The target was an S1 motif domain-containing protein from Nocardia, or possibly one domain of it, with the sequence: MSRTIRIPAAELADHVGESVVGYGTLTQAGVVQPGGDLVVAVFGVETNRREKSFTPGQLVELEVTE

The starting design was an 81-residue minibinder with the sequence: SYTLQMNALLGLTIVITRNDDATIASMRVNARSPRDRRVVRRQRRRLKRELKAARGSRRRQHGVIFSVANDMAQFIVRLRQ

Modelled complex:
Amino acid sequence: MSRTIRIPAAELADHVGESVVGYGTLTQAGVVQPGGDLVVAVFGVETNRREKSFTPGQLVELEVTE
Amino acid sequence: SYTLQMNALLGLTIVITRNDDATIASMRVNARSPRDRRVVRRQRRRLKRELKAARGSRRRQHGVIFSVANDMAQFIVRLRQ
Repeated sequence: MSRTIRIPAAELADHVGESVVGYGTLTQAGVVQPGGDLVVAVFGVETNRREKSFTPGQLVELEVTE
Repeated sequence: SYTLQMNALLGLTIVITRNDDATIASMRVNARSPRDRRVVRRQRRRLKRELKAARGSRRRQHGVIFSVANDMAQFIVRLRQ
């Protein structure tokens, strides 16, 4: 049984390979500094690749698999 | 200065740092193999060339850095498979 936790998008870089509710598998995550008002994330691979940006404080739901 | 740090699948980390002069940038990648290093070398040359061409536009400079990091991540992750 999987559970979800809510984390700030700024923490996504620590969770590459995990699934984010509504977005799918996180395959890349980057933070730009200074002016780091933007987290850039990539979900999926190859033809299903989707790029999304978040503000660092925006909450996202991360699926925790045990 | 301006730094992009990107993590990708299979433990790949890419760090690109640009000083305020668009013609100077550094790139650090945890490359593991000669094939990985070949990709890094090619993308480093591309980064230098395209940043010079984007001089005077922060938006274009950011786009170049992100595009280089994205392409490199896709190539190297595929090679590590």

The site centred on a target strand running from Leu26 to Gln33. The binder's first strand paired with it, with backbone hydrogen bonds from Thr3, Gln5, Asn7 and Leu9 to target Gln33, Val31, Ala29 and Thr27, respectively. The binder's second helix met nonpolar target Val40 and a polar patch formed by target Gln28, Arg49 and Glu51. Every structure and binding outcome described here was predicted by computation, and none was measured. Each trial changed the incumbent, the best binder design up to that point.

The first trial changed methionine 6 to glutamate, and predicted affinity was far lower. Met6, in the binder's first strand, had only grazed target Gln28, Ala29 and Gly30, yet the variant could not be placed reliably on the target. A charge may be poorly tolerated so close to the paired strands.

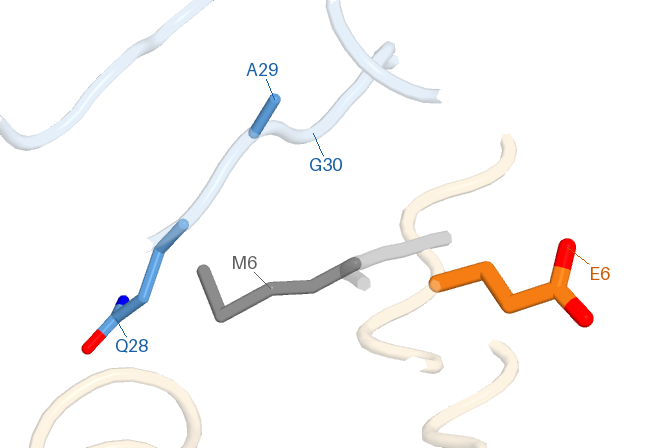
Methionine 6 to glutamate, laid onto the incumbent's pose, with the old side chain in gray, the new one in orange and target Gln28, Ala29 and Gly30 in blue. These views use one predicted model apiece and draw its polar contacts as dashes; the text goes by what most predictions agree on, which may be fewer bonds.

With phenylalanine 66 changed to isoleucine, the modelled interface deteriorated sharply. Phe66 had reached from the binder's second helix to target Val40, and no dependable binding arrangement emerged without it. Isoleucine is also hydrophobic, so the size or shape of the ring probably mattered.

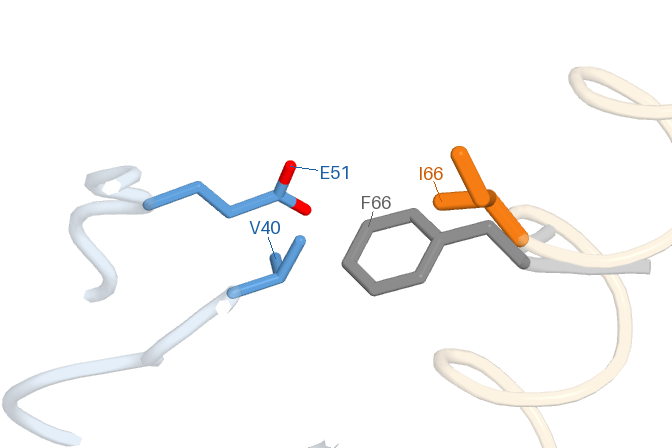
Phenylalanine 66 to isoleucine, laid onto the incumbent's pose near target Val40 and Glu51.

Changing threonine 3 to asparagine together with leucine 4 to tyrosine gave much lower predicted affinity. Binder Thr3 had paired with the backbone of target Gln33, while Leu4 rested against target Gly30. The variant's placement was uncertain. Asparagine favors strands less than threonine does, and tyrosine may have crowded the interface, but the effects could not be separated.

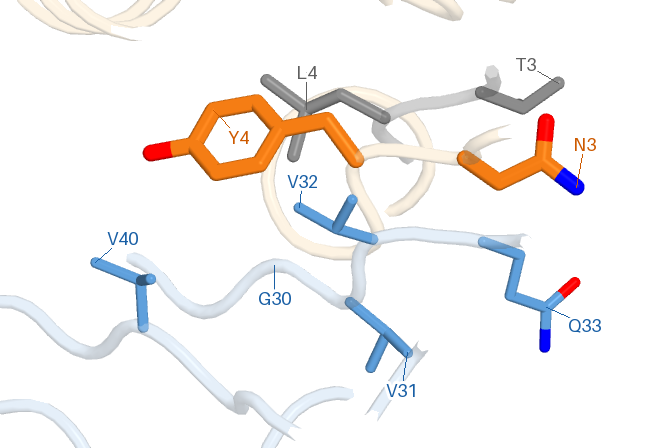
Threonine 3 to asparagine and leucine 4 to tyrosine, laid onto the incumbent's pose beside target Gly30 to Gln33 and Val40.

When tyrosine 2 was changed to arginine, the modelled interface deteriorated severely. Binder Tyr2 had covered target Val32, and the arginine variant yielded no convincing complex. A flexible, charged side chain was presumably a poor substitute for a ring against this nonpolar residue.

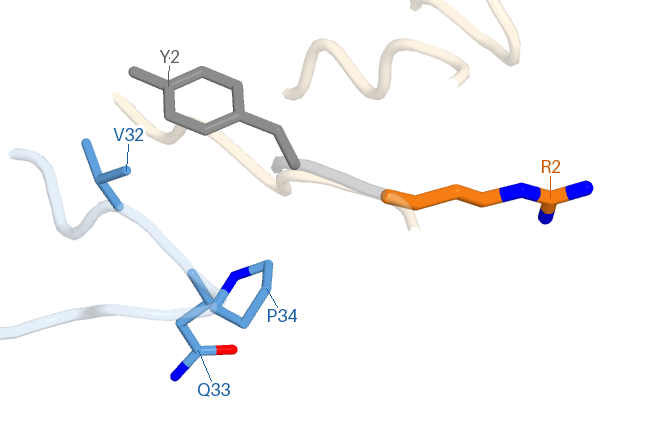
Tyrosine 2 to arginine, laid onto the incumbent's pose beside target Val32, Gln33 and Pro34.

The next trial changed asparagine 70 to serine, and the modelled interface improved. Asn70, in the binder's second helix, had hydrogen-bonded to target Gln28, Arg49 and Glu51. Ser70 kept the bonds to Gln28 and Arg49 and also engaged Gln28 through its backbone. Binder Met6 gained packing against target Gln28, while binder Gln74 lost its packing against target Arg49. The smaller side chain may have let the helix settle closer to Gln28. This variant became the incumbent.

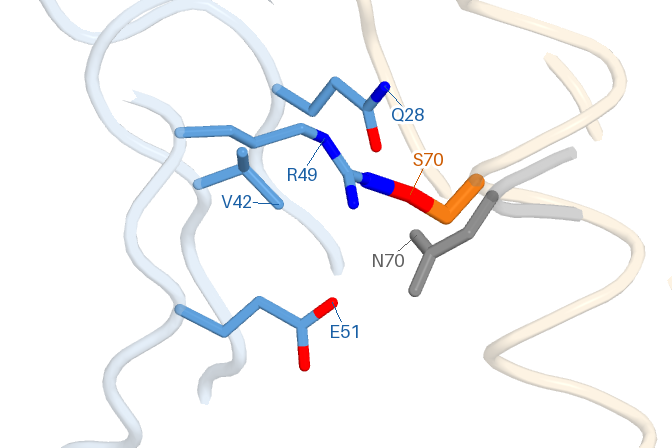
Asparagine 70 to serine, with target Gln28, Val42, Arg49 and Glu51.

A change of asparagine 7 to phenylalanine left predicted affinity far below that of the new incumbent. Besides pairing with target Ala29, binder Asn7 had hydrogen-bonded to the backbone of Ala13 in a target helix. The variant had no well-defined position on the target, possibly because the rigid ring was too large for this corner.

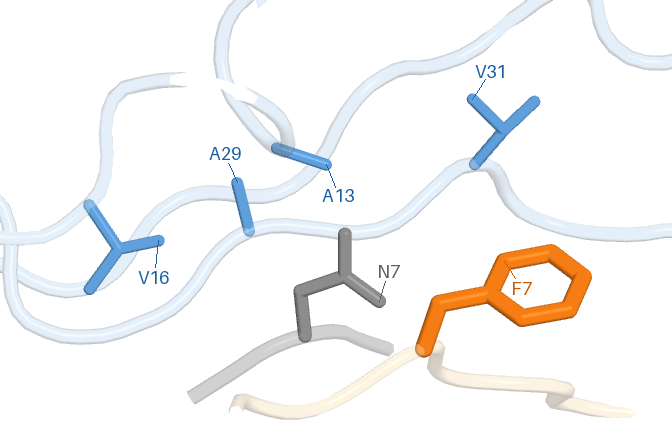
Asparagine 7 to phenylalanine, with target Ala13, Val16, Ala29 and Val31.

After leucine 9 was changed to proline, the modelled interface deteriorated greatly. Binder Leu9 had lain against target Val16 and Thr27 and paired with the Thr27 backbone. Proline lacks an amide hydrogen and fits poorly into strands, which likely explains why no reliable complex was predicted.

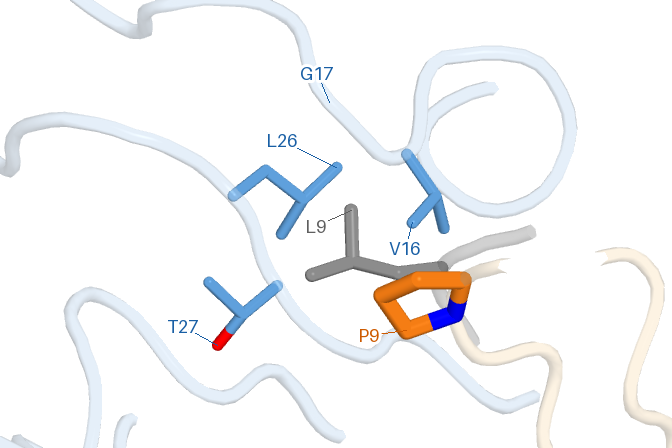
Leucine 9 to proline, with target Val16, Gly17, Leu26 and Thr27.

Asparagine 7 to isoleucine was combined with phenylalanine 66 to isoleucine, and predicted affinity was much lower. In the incumbent, Asn7 bonded to target Ala13 and Ala29, and Phe66 lay against target Val40 and Glu51. The variant could not be positioned with confidence. Because the change at position 66 had already been very damaging alone, this trial said little about Ile7.

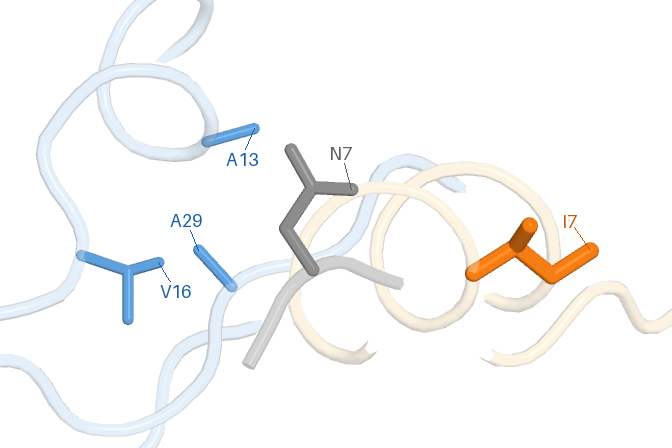
Asparagine 7 to isoleucine, laid onto the incumbent's pose near target Ala13, Val16 and Ala29.

Changing glutamine 5 to arginine gave higher predicted affinity. Both residues paired with target Val31 through the backbone, and the differences appeared elsewhere. Target Arg49 gained a salt bridge with binder Asp71 and a hydrogen bond with the backbone of binder Ser70, and binder Gln74 bonded to the backbone of target Glu46. Binder Leu4 lost its packing against target Gly30. Since arginine added no contact of its own, the benefit seemed indirect. Arg5 was carried forward.

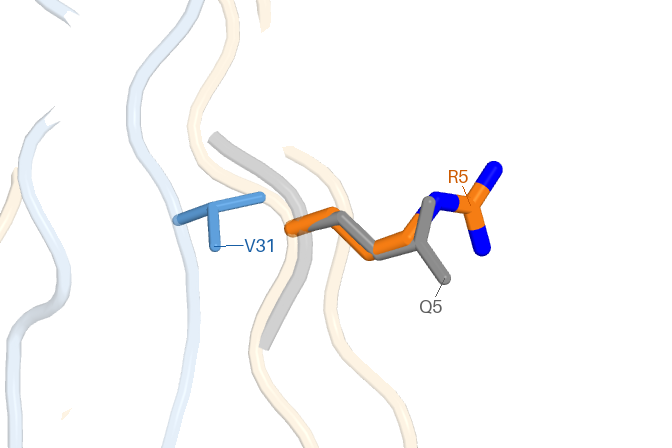
Glutamine 5 to arginine, with target Val31.

The next trial changed alanine 69 to threonine and serine 70 to tyrosine, and the modelled interface deteriorated sharply. Binder Ala69 had lightly touched target Gln28, and Ser70 had hydrogen-bonded to target Gln28 and Arg49. No trustworthy placement was found for the variant. The added bulk may have held the helix off the polar patch, although neither change was tested alone.

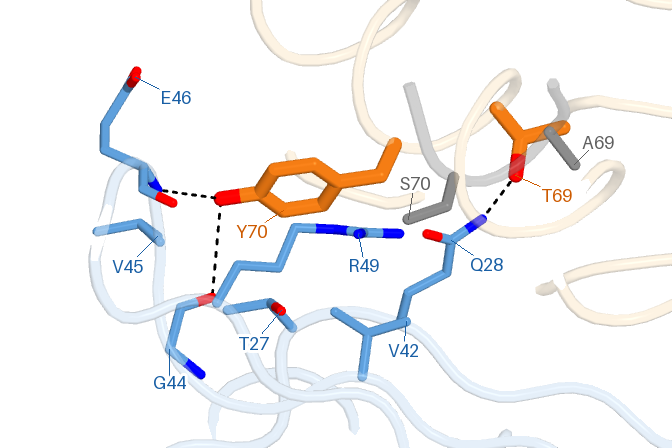
Alanine 69 to threonine and serine 70 to tyrosine, with target residues including Gln28, Val42 and Arg49.

With leucine 4 changed to glutamate, predicted affinity was far lower. In this incumbent Leu4 only brushed target Val31, Val32 and Val40, but the variant lost any clear binding arrangement. Burying a carboxylate among valines would be costly, which could account for so large an effect at a lightly engaged position.

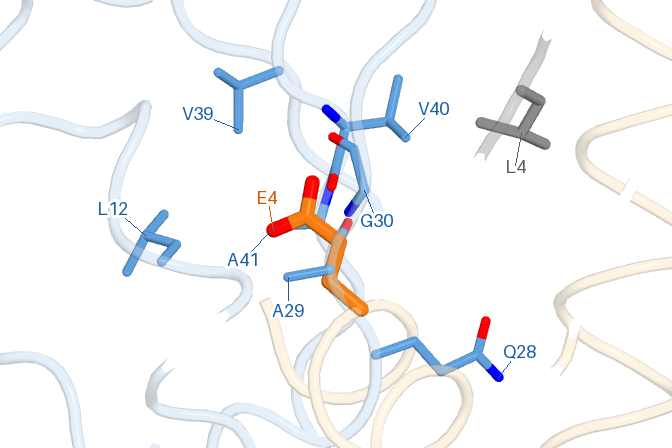
Leucine 4 to glutamate, laid onto the incumbent's pose, with target residues including Ala29, Gly30 and Val40.

Leucine 4 to phenylalanine and methionine 6 to phenylalanine were tried together, and the modelled interface deteriorated. Binder Phe4 packed against target Val32, which leucine had only brushed, and Phe6 met target Gly30 where methionine had met Gln28. Binder Tyr2 gained contact with target Pro34, and binder Gln74 moved its hydrogen bond from target Glu46 to Arg49. However, binder Phe66 lost packing against target Val42 and Glu51, suggesting that extra bulk on the strand disturbed the seating of the helix.

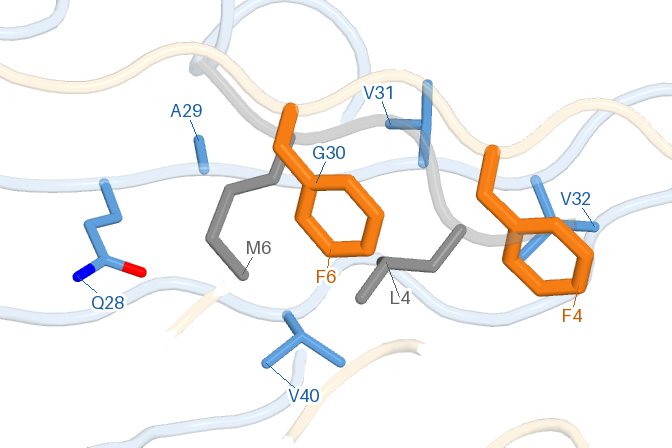
Leucine 4 to phenylalanine and methionine 6 to phenylalanine, with target Gln28 to Val32 and Val40.

Changing serine 1 to tryptophan along with alanine 8 to serine lowered predicted affinity. Both original binder residues had made only glancing contacts, whereas Trp1 lay against target Pro34 and Ser8 hydrogen-bonded to target Gln28. Meanwhile, binder Ser70 lost its backbone bond to Gln28, and binder Gln74 shifted its packing from target Glu46 to Val45. Ser8 may have competed with the helix for Gln28, but an effect of Trp1 could not be excluded.

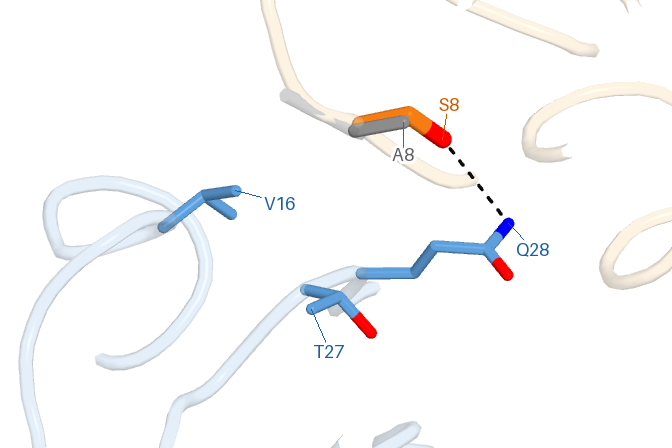
Alanine 8 to serine, with target Val16, Thr27 and Gln28.

When glutamine 74 was changed to aspartate, the modelled interface improved. Binder Gln74 had rested against target Glu46 and bonded to its backbone. Asp74 instead formed a hydrogen bond with target Gln28 and a salt bridge with target Arg49. That arginine gave up its links to binder Asp71 and the Ser70 backbone, and binder Leu4 regained its packing against target Gly30. A short acidic side chain appeared well placed to engage the amide and the positive charge together. Asp74 joined the incumbent.

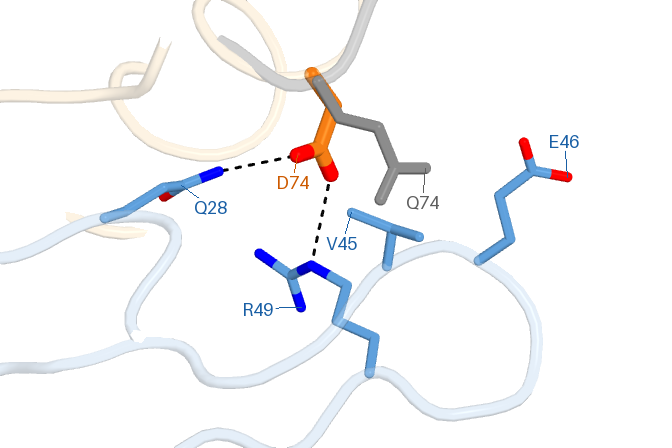
Glutamine 74 to aspartate, with target Gln28, Val45, Glu46 and Arg49.

Aspartate 36 to glutamate was paired with isoleucine 65 to leucine, and predicted affinity was higher. These positions, in the binder's first and second helices respectively, had no persistent contact with the target before or after. Elsewhere, binder Leu4 gained packing against target Val31 and Val32, and binder His62 against Val32, while binder Met6 lost its packing against target Gln28. The contacts did not reveal how these shifts arose or which change was responsible. Both were retained.

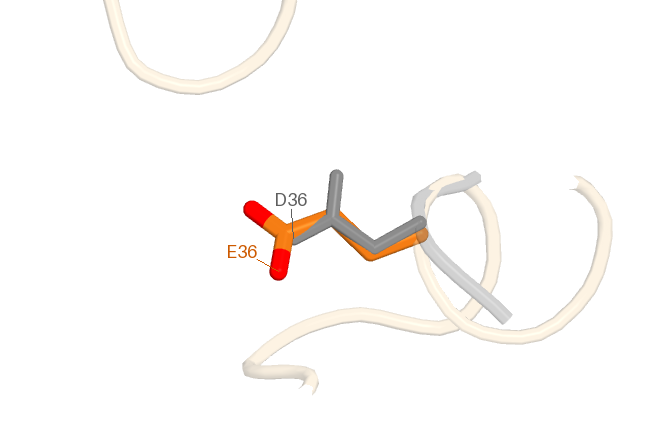
Aspartate 36 to glutamate, with no target residue near enough to be drawn.

A change of asparagine 7 to glutamine left predicted affinity about the same. Binder Gln7 kept the backbone pairing with target Ala29 and leaned against target Ala13 instead of hydrogen-bonding to it. The bond to Ala13 therefore seemed replaceable, though the incumbent kept Asn7.

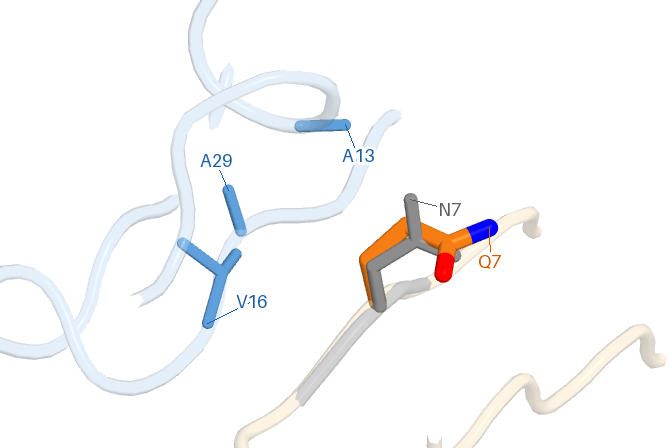
Asparagine 7 to glutamine, with target Ala13, Val16 and Ala29.

After alanine 73 was changed to glutamine, the modelled interface deteriorated severely. Binder Ala73 had sat against target Gln28, and the variant gave no credible complex. There was probably little room for more than a methyl group where binder Ser70 and Asp74 converged on the same residue.

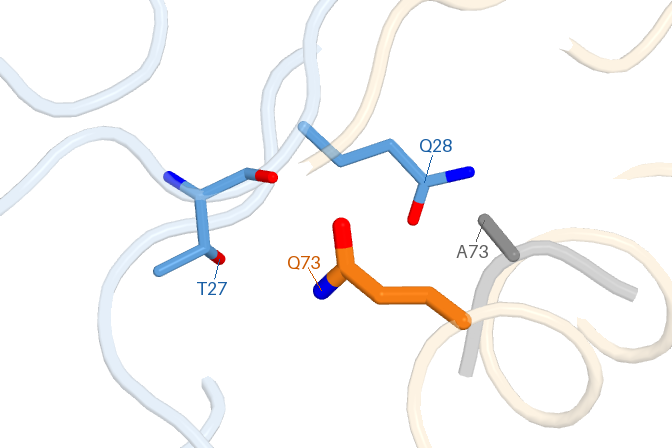
Alanine 73 to glutamine, with target Thr27 and Gln28.

Changing phenylalanine 66 to histidine made predicted affinity much lower. Binder Phe66 had still rested on target Val40, whereas the variant's placement was unreliable. Histidine is aromatic but smaller and more polar. Together with the isoleucine result, this suggested a need for a large, nonpolar ring.

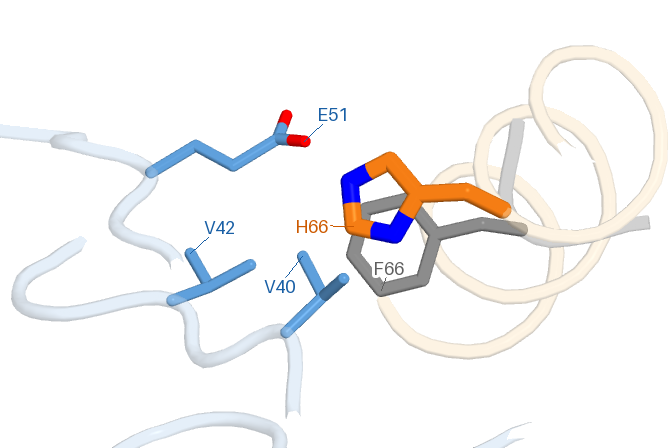
Phenylalanine 66 to histidine, laid onto the incumbent's pose near target Val40, Val42 and Glu51.

Asparagine 7 to isoleucine was then tried alone, and predicted affinity was essentially unchanged. Binder Ile7 still paired with target Ala29 and exchanged the hydrogen bond to target Ala13 for packing against Ala13 and Val16. Binder Phe66 also gained contact with target Gly30, Val31 and Val32. Nonpolar packing apparently offset the lost bond. This pointed to Ile66 as the problem in the earlier double change, although the incumbent had since acquired other changes. Asn7 was kept.

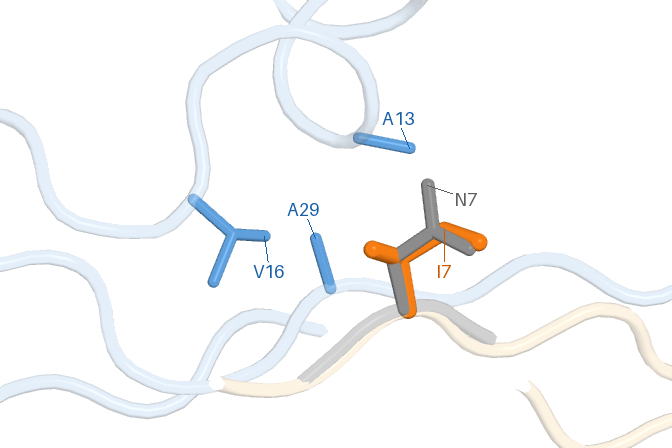
Asparagine 7 to isoleucine, with target Ala13, Val16 and Ala29.

The best design overall combined glutamine 5 to arginine, aspartate 36 to glutamate, isoleucine 65 to leucine, asparagine 70 to serine and glutamine 74 to aspartate. Its predicted affinity was far higher than that of the start, and its confidently modelled interface also included a salt bridge between binder Arg78 and target Glu46. Its sequence was: SYTLRMNALLGLTIVITRNDDATIASMRVNARSPRERRVVRRQRRRLKRELKAARGSRRRQHGVLFSVASDMADFIVRLRQ

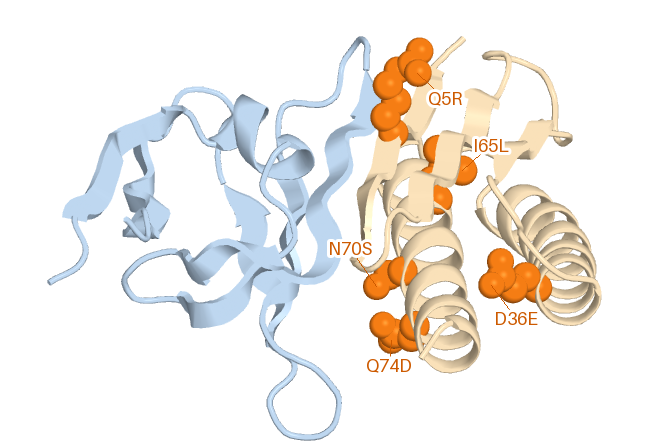
The whole final complex, with the target in pale blue, the binder in pale orange and side chains that differ from the start as orange spheres.

Overall, the predictions favored a binder strand that paired with the target backbone from Thr27 to Gln33 and covered the neighbouring surface with aromatic or aliphatic side chains. Binder Tyr2 lay on target Val32, Leu4 on target Gly30 to Val32, and Leu9 on target Val16 and Thr27. Arginine was preferred to glutamine at binder position 5, while position 7 accepted asparagine, glutamine or isoleucine. On the binder's second helix, the predictions favored Phe66 against target Val40 and short side chains at the polar patch: alanine at 73 against target Gln28, with serine at 70 and aspartate at 74 bonding to target Gln28 and Arg49.

The predictions disfavored arginine at binder position 2, glutamate at 4 or 6, phenylalanine at 7, proline at 9, isoleucine or histidine at 66, and glutamine at 73. Paired changes that added bulk at positions 1 and 8, 3 and 4, 4 and 6, or 69 and 70 also lowered predicted affinity, even in the cases where the new side chains made contacts of their own.